# Reading a nanobody interface on a flavodoxin-like protein

The surface this nanobody covers is made of neighbouring helices and an acidic loop, with nonpolar side chains exposed among the charged ones. It belongs to a flavodoxin-like domain-containing protein from Actinomycetota.

Target sequence: MARLLIVHHTVSPATRQLLEAVLEGARDDDIEGVEVRAEAALSATASDLLGADAVVLGTPANIGYMSGALKVFFDTVFYPAQGATEGLPYALYVHGDDDASGAVRSVESIAKGMGWRRHRPPVTVTGRPAARDREACWELGAVTALAALERA

Starting nanobody: EVQLVESGGGLVQPGGSLRLSCAASGFTFSVYRMGWFRQAPGQEREFVAWIGGRSGKTYYSDSAKGRFTISRDNAKNTVYLQMNSLKPEDTGVYFCAKAPGRPRYSELYISWGQGTQVTVSS

In silico complex, binder last:
């Protein structure tokens, strides 16, 4: 059974809507053989990461960067995962009020340093999520669940 | 942008066969359910068949069961409808459909092709 880990910092109705769409896509009954685990960024462990065949990261854009909670996740897993997660496929969604680009850059910089592979362009949403934004997150979840199957 | 282009329609005698194709682009084809609908003149658009993305599970209307076969080729981003034992009541415009990623929000976000004409007459 392949494992998809979703590490998220969900703090608003907007970030909740995006997370729920990702979960629905990853857990779509058209996709079999993927165990989907969603962990809050402050709760996700190195063990969770080391068991994953693919990762989705979710964060608000806080003061031009990723959330502090997601940064704590990275700090927590950096050494335990060193050398063990090369080529891990990941995807990213970001929600901001005005601008998500700093959060995207901050996450991608660390993911690159971890040796992870960007599986898809990030989904960035500003303001209230539209139906198209929620479908983009659904697709992100579905495609990343398929990436987990391919790696496992 | 989502694009769905149907082909393969035409004029055929009762009892004949046709194979419709739908070339898809602008989205990640392999994760979306695809389908066929049809519309006779003066009628509402009606469901013919759906096919799952990864699973390939198929669903048919009562009028299509046993005569029509939906299939897909995810490497070619193409969905097909093989229509056998055609009857005059099968006459209409056949539309390729892409379901939204969340089927229970369905009709608001179904994307449609332009359609291909199928005419079954002597």

Every structure and every change in binding described here is computed rather than measured. Numbering runs sequentially along each chain, without an antibody numbering scheme. Each trial mutates the incumbent, the best design so far, and is compared with it.

## CDR1 and CDR3 along the helical face

Trial 1. Binder T28 hydrogen-bonds to target R120 and E139 and rests against V143, while binder V31 lies on target W138, A142 and V143. Should T28D with V31Y be avoided?

Result: Yes, predicted binding drops sharply. The variant cannot be placed reliably, so its contacts are unknown. Aspartate may repel target E139, or tyrosine may be too bulky for the valine's place.

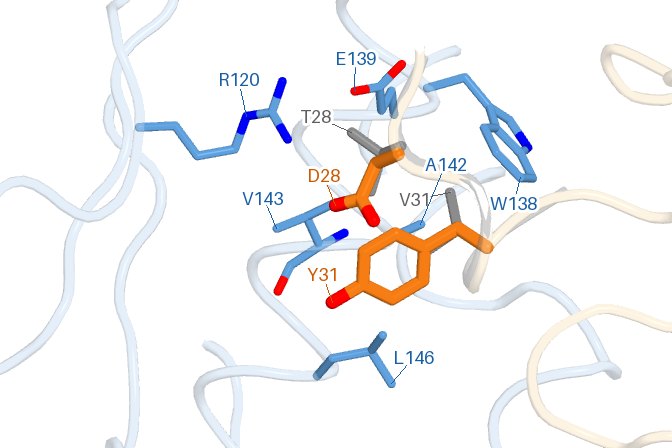
T28D and V31Y overlaid on the earlier pose near target R120, W138, E139 and V143, with old side chains gray, new ones orange and target residues blue. These views use one predicted model apiece and draw its polar contacts as dashes; the discussion ignores those that don't recur across predictions.

Trial 2. Binder P100, in CDR3, only grazes target E135. Does P100E leave binding unchanged?

Result: No, predicted binding goes far down, and no dependable docked arrangement emerges. Putting an acid near target E135 while giving up proline's rigidity is a plausible cause.

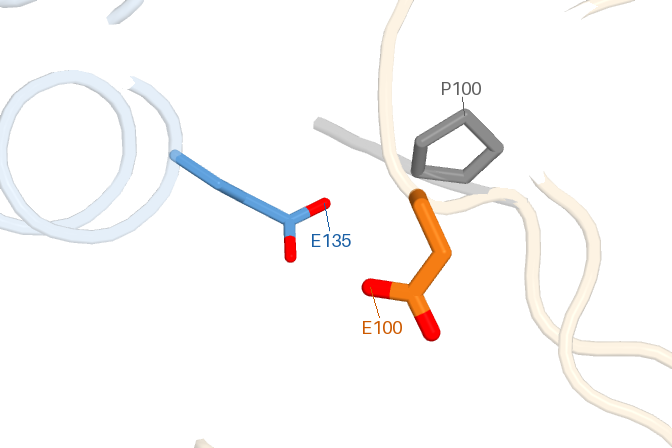
P100E overlaid on the earlier pose beside target E135.

## CDR2 and the target's acidic side chains

Trial 3. Binder S55 sits against target D30, with both side-chain and backbone hydrogen bonding. If S55K goes into the binder, is the complex more or less stable?

Result: Much less stable, by prediction. The lysine keeps the backbone bond but loses the side-chain one. It forms a salt bridge with target E32 as binder K57 loses its own, so it seems to sacrifice a hydrogen bond for no net gain in charge pairing.

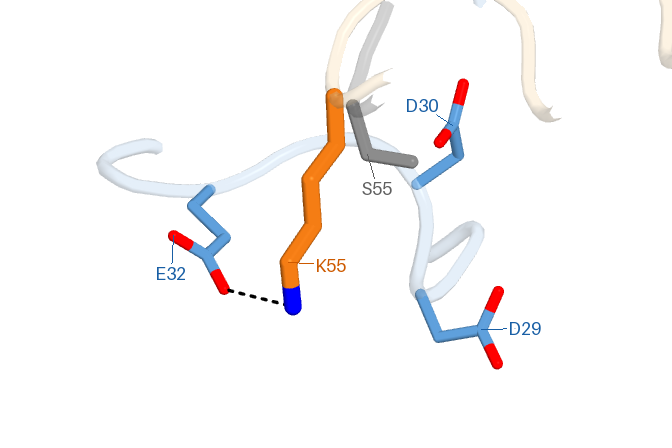
S55K with target D29, D30 and E32.

Trial 4. Binder K98, in CDR3, forms a salt bridge with target E135. What is the effect of K98R on binding?

Result: Neutral, as modelled. Arginine preserves the bridge, which probably explains the tolerance. The nanobody shifts, gaining contacts such as binder R102 with target D29 and losing the bond from binder G101 to target E135. The incumbent keeps K98.

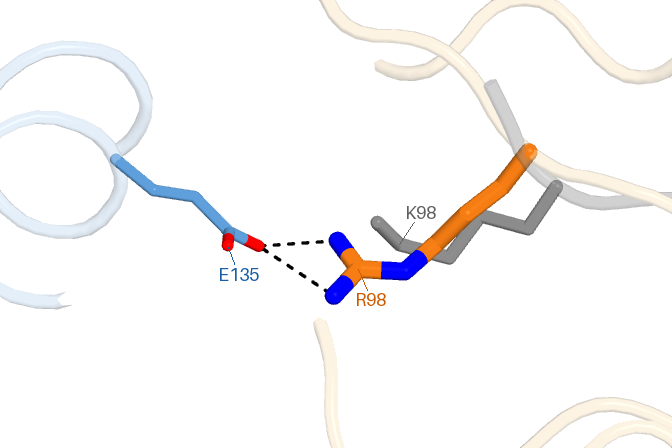
K98R with target E135.

Trial 5. Binder S55 hydrogen-bonds to target D30 through its hydroxyl group. Is the S55T variant a stronger binder than the incumbent?

Result: No, it is predicted to be weaker. Threonine keeps the bonds to target D30, adds one between the backbones and touches target E32, so the contacts do not explain the loss. Perhaps this turn prefers a small, unbranched residue.

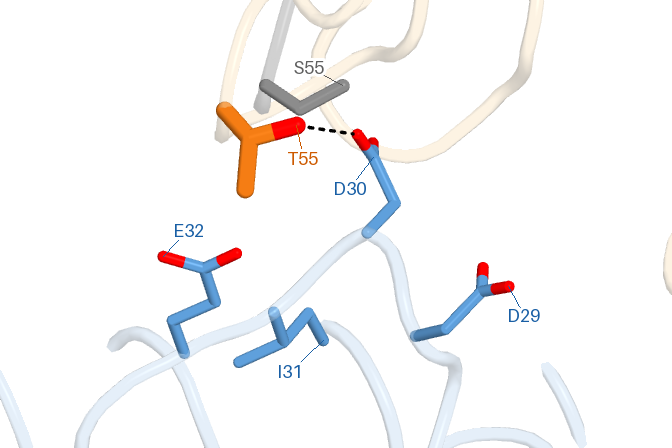
S55T with target D29, D30, I31 and E32.

Trial 6. Binder R54 makes a backbone hydrogen bond to target D30 and leans on D30 and L146. Should R54I be avoided?

Result: No, it boosts predicted binding, and R54I joins the incumbent. Isoleucine retains the backbone bond and settles against target I31. Among other adjustments, binder Y32 bonds to target E135 and binder P100 meets target W138. Despite the acids nearby, this site seems to suit a hydrophobic side chain.

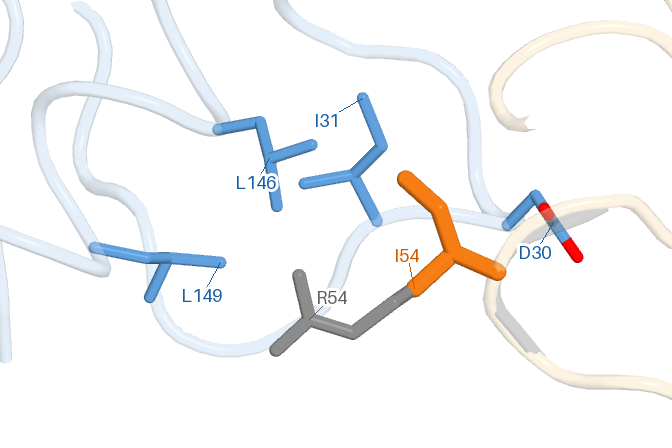
R54I with target D30, I31, L146 and L149.

## The tryptophan patch and the rim

Trial 7. Binder P100 now rests on target W138 and makes a backbone hydrogen bond to it. Does P100D leave binding unchanged?

Result: No, computed binding falls steeply. Aspartate loses both interactions and merely brushes target E135, and binder R33 loses its bridge to target D29. As with glutamate, an acid appears a poor substitute for a rigid, nonpolar ring.

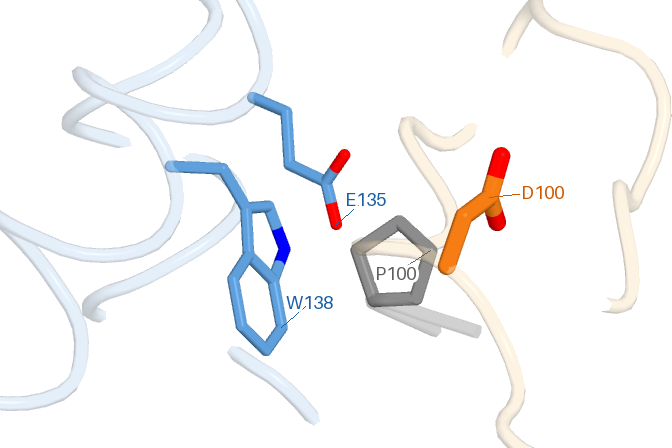
P100D with target E135 and W138.

Trial 8. Binder S55 hydrogen-bonds to target D30, and binder Y109 lightly touches target E135. With S55Y and Y109K, is the complex more or less stable?

Result: Less stable in the prediction. Binder Y55 spreads across target D30, I31 and E32 without serine's hydrogen bonds, and binder K109 forms no salt bridge with target E135. The lost bonds may be responsible, though the two mutations cannot be separated.

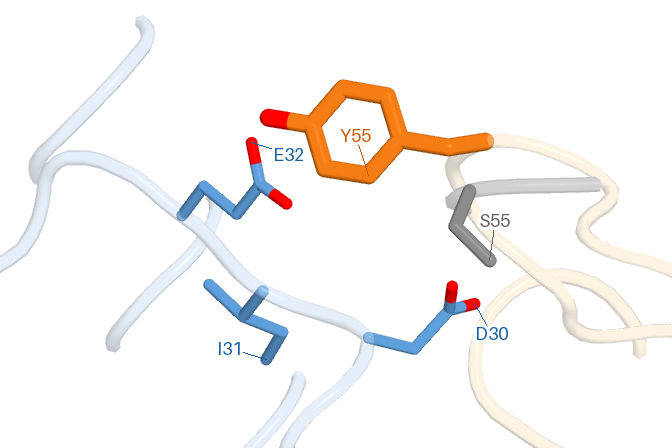
S55Y with target D30, I31 and E32.

Trial 9. Binder F27, in CDR1, has only marginal contact with target E139. What does F27R do to binding?

Result: Negative, as computed. Arginine finds no lasting partner on the target. Phenylalanine here often supports the fold of CDR1, so the cost may arise within the nanobody.

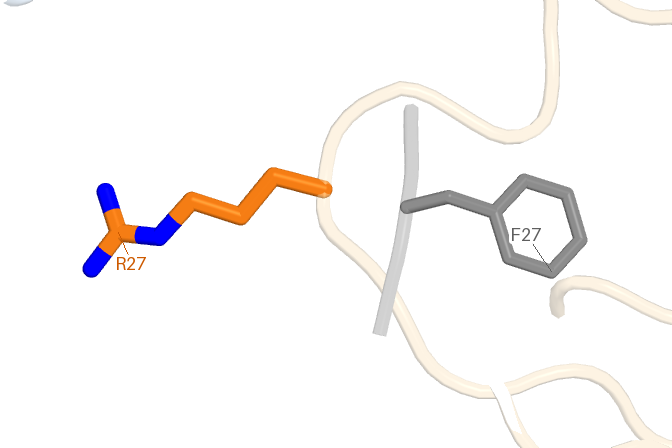
F27R with the old binder overlaid on the new pose and no target residue near enough to draw.

Trial 10. Binder T28 hydrogen-bonds to target R120 and E139 and touches V143, while binder R33 forms salt bridges with target D28 and D29. Is the variant with T28I and R33N a stronger binder than the incumbent?

Result: No, it is expected to be far weaker, and its placement is uncertain. Isoleucine lacks the hydroxyl and asparagine lacks the charge, so either could remove a polar anchor.

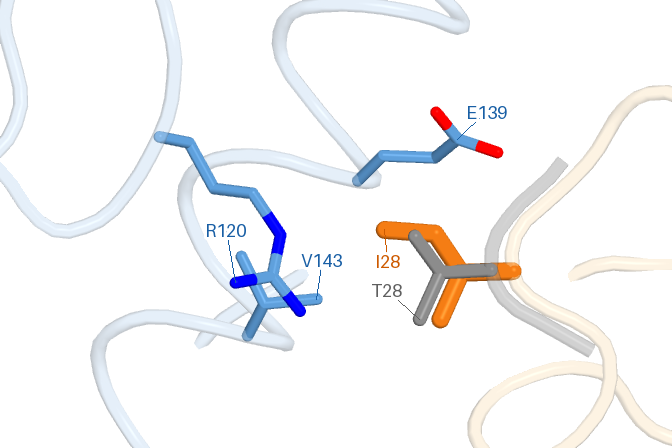
T28I with target R120, E139 and V143.

## The acidic loop and its hydrophobic neighbours

Trial 11. Binder G52 just reaches target D30, and binder P103 has no consistent target contact. Should G52S with P103G be avoided?

Result: No, predicted binding improves, and both mutations are carried forward. Binder S52 and G103 only skim target D30 and E24, respectively. Elsewhere, binder V31, I54 and Y105 gain packing against target W138, D30 and E24, in that order, while polar links to target R120 and D29 disappear. The loops may seat better, but neither mutation can be credited alone.

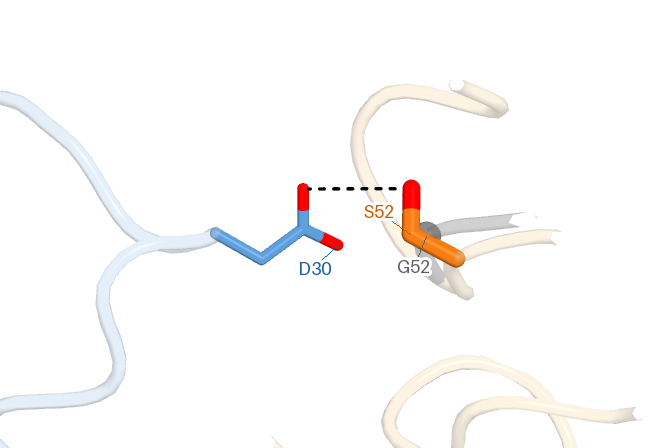
G52S with target D30.

Trial 12. Binder S30 has no regular partner, while binder I54 makes a backbone bond to target D30 and lies against D30, I31 and L146. Do S30I and I54Y leave binding unchanged?

Result: No, modelled binding goes up, and both enter the incumbent. Tyrosine keeps the backbone bond and covers target I31, L146 and now L149, while binder I30 grazes target L146. Binder V31 also reaches that leucine, and binder K57 pairs with target E32. Broader hydrophobic coverage is a likely reason, with each mutation's share unknown.

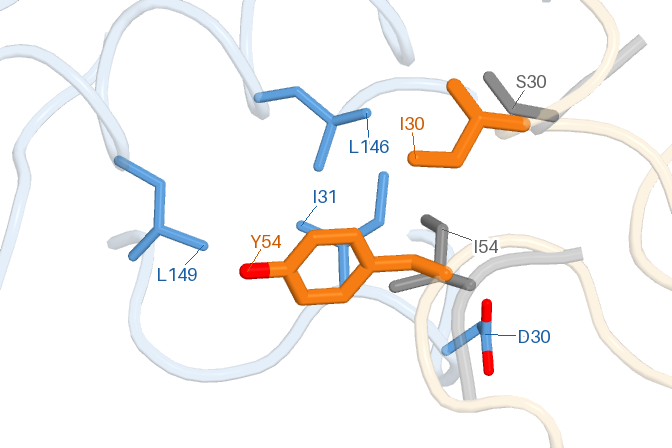
S30I and I54Y with target D30, I31, L146 and L149.

## CDR3 and CDR2 across the site

Trial 13. Binder P100 lies on target W138, and binder L108 makes no sustained contact. If P100N and L108E go in, is the complex more or less stable?

Result: Less stable, as modelled. Asparagine leaves target W138 and scarcely meets E135, while the glutamate finds no partner. Backbone bonds from binder T28 and R104 also vanish. Losing proline's packing is a reasonable suspect, although L108E may contribute.

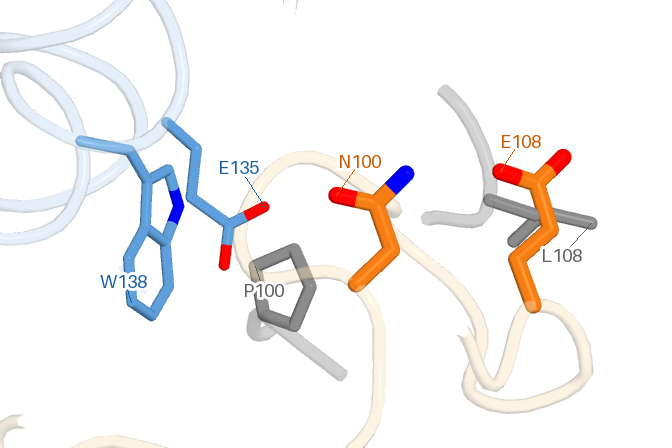
P100N and L108E with target E135 and W138.

Trial 14. Binder P100 contacts target W138, and binder R102 now only brushes target E24. What is the effect of P100N with R102S?

Result: Negative, by prediction. Serine hydrogen-bonds to target E24 and touches W138, and binder G101 gains backbone bonds. However, asparagine again leaves target W138, and binder T28 loses its backbone bond to target E139. The new contacts apparently cannot make up for the proline.

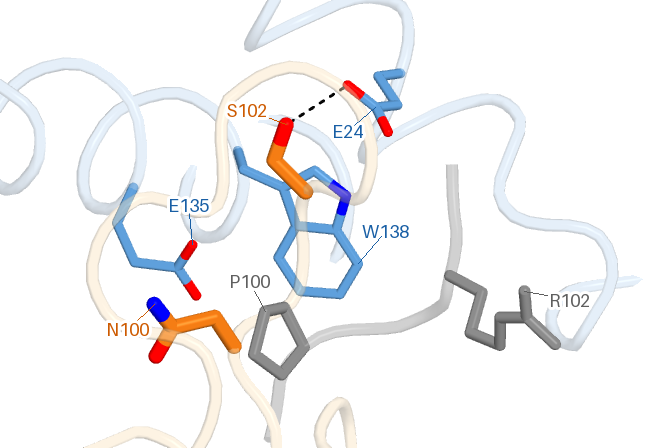
P100N and R102S near target E24, E135 and W138, with the old binder overlaid on the new pose.

Trial 15. Binder Y54 covers target I31, L146 and L149, and binder P100 rests on target W138. Is the variant with Y54R and P100D a stronger binder than the incumbent?

Result: No, it is predicted to be much weaker. The nanobody shifts, arginine keeps only the backbone bond to target D30, and aspartate sits near the like charge of target E135. Lost packing at both sites, plus repulsion, would fit the earlier trials at these positions.

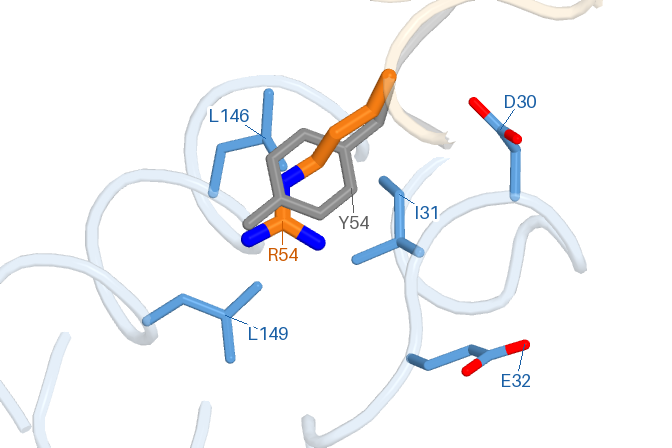
Y54R with target D30, I31, E32, L146 and L149.

Trial 16. Binder S55 hydrogen-bonds to target D30, and binder Y105 lies across target E20 and E24. Should S55T with Y105G be avoided?

Result: Yes, computed binding drops. Threonine keeps the bonds, but glycine loses touch with the target, and binder R104 and Y109 lose contacts with target E24 and A131, respectively. Removing the ring may loosen CDR3, but S55T is unfavorable alone in trial 5, so the cost of Y105G is uncertain.

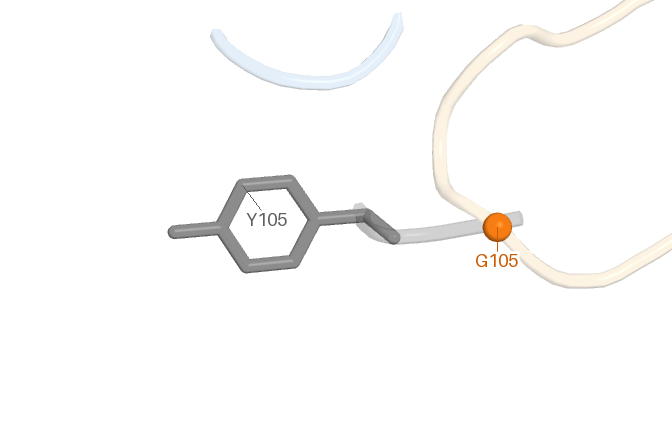
Y105G with the old binder overlaid on the new pose and no target residue near enough to draw.

Trial 17. In the incumbent, binder S52 hydrogen-bonds to target D30, as does the backbone of binder G53. Do S52G and G53E leave binding unchanged?

Result: No, predicted binding goes far down, and the incumbent stays. The serine's bond disappears. Glutamate keeps the backbone bond but brings its charge close to target D28 and D30. Repulsion and the missing hydroxyl are both plausible causes.

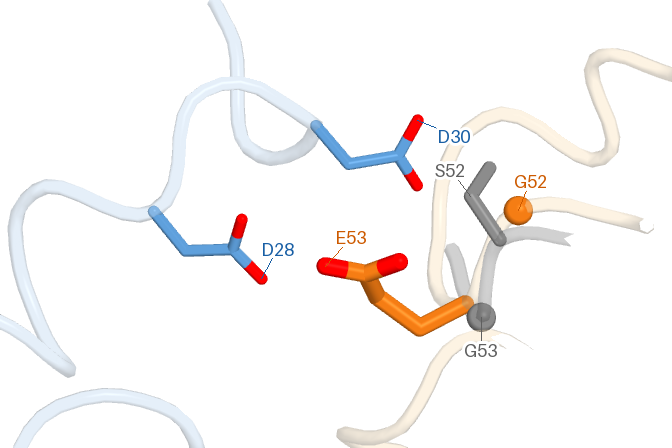
S52G and G53E with target D28 and D30.

## The whole interface

The best design comes from trial 12. It differs from the start by S30I, G52S, R54Y and P103G, and is predicted to bind far better, with a confidently modelled interface.

Final nanobody: EVQLVESGGGLVQPGGSLRLSCAASGFTFIVYRMGWFRQAPGQEREFVAWISGYSGKTYYSDSAKGRFTISRDNAKNTVYLQMNSLKPEDTGVYFCAKAPGRGRYSELYISWGQGTQVTVSS

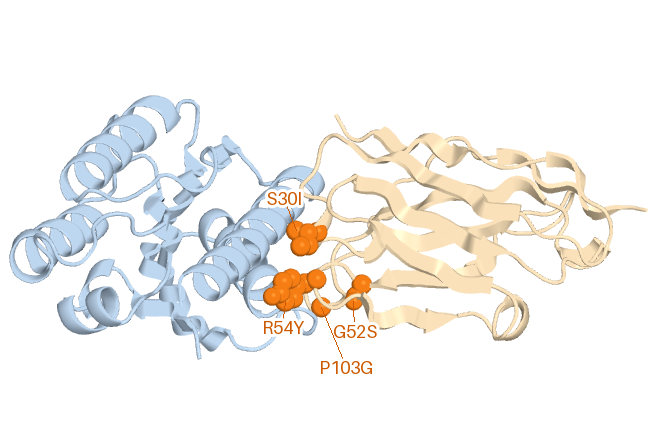
The final complex, with the target pale blue, the binder pale orange and side chains that differ from the start as orange spheres.

At the acidic loop, the predictions favor small binder residues, S52, G53 and S55, hydrogen-bonding to target D30. Between them, binder position 54 suits a hydrophobic or aromatic side chain, with tyrosine reaching target I31, L146 and L149.

On the helices, they favor keeping binder T28 and Y32 as hydrogen-bond partners for target E139, and compact, nonpolar V31 and P100 against target W138. Binder K57 and K98 supply positive charges for target E32 and E135, with arginine about as good at 98. Binder Y105 and Y109 extend the contact to target E24 and A131.

The predictions argue against acids or asparagine at binder position 100, anything larger than serine at 55, and arginine at 27 or 54. Acids at binder positions 28 and 53 and the loss of binder R33 also look unfavorable, though these, like asparagine at 100, are tested only alongside other mutations.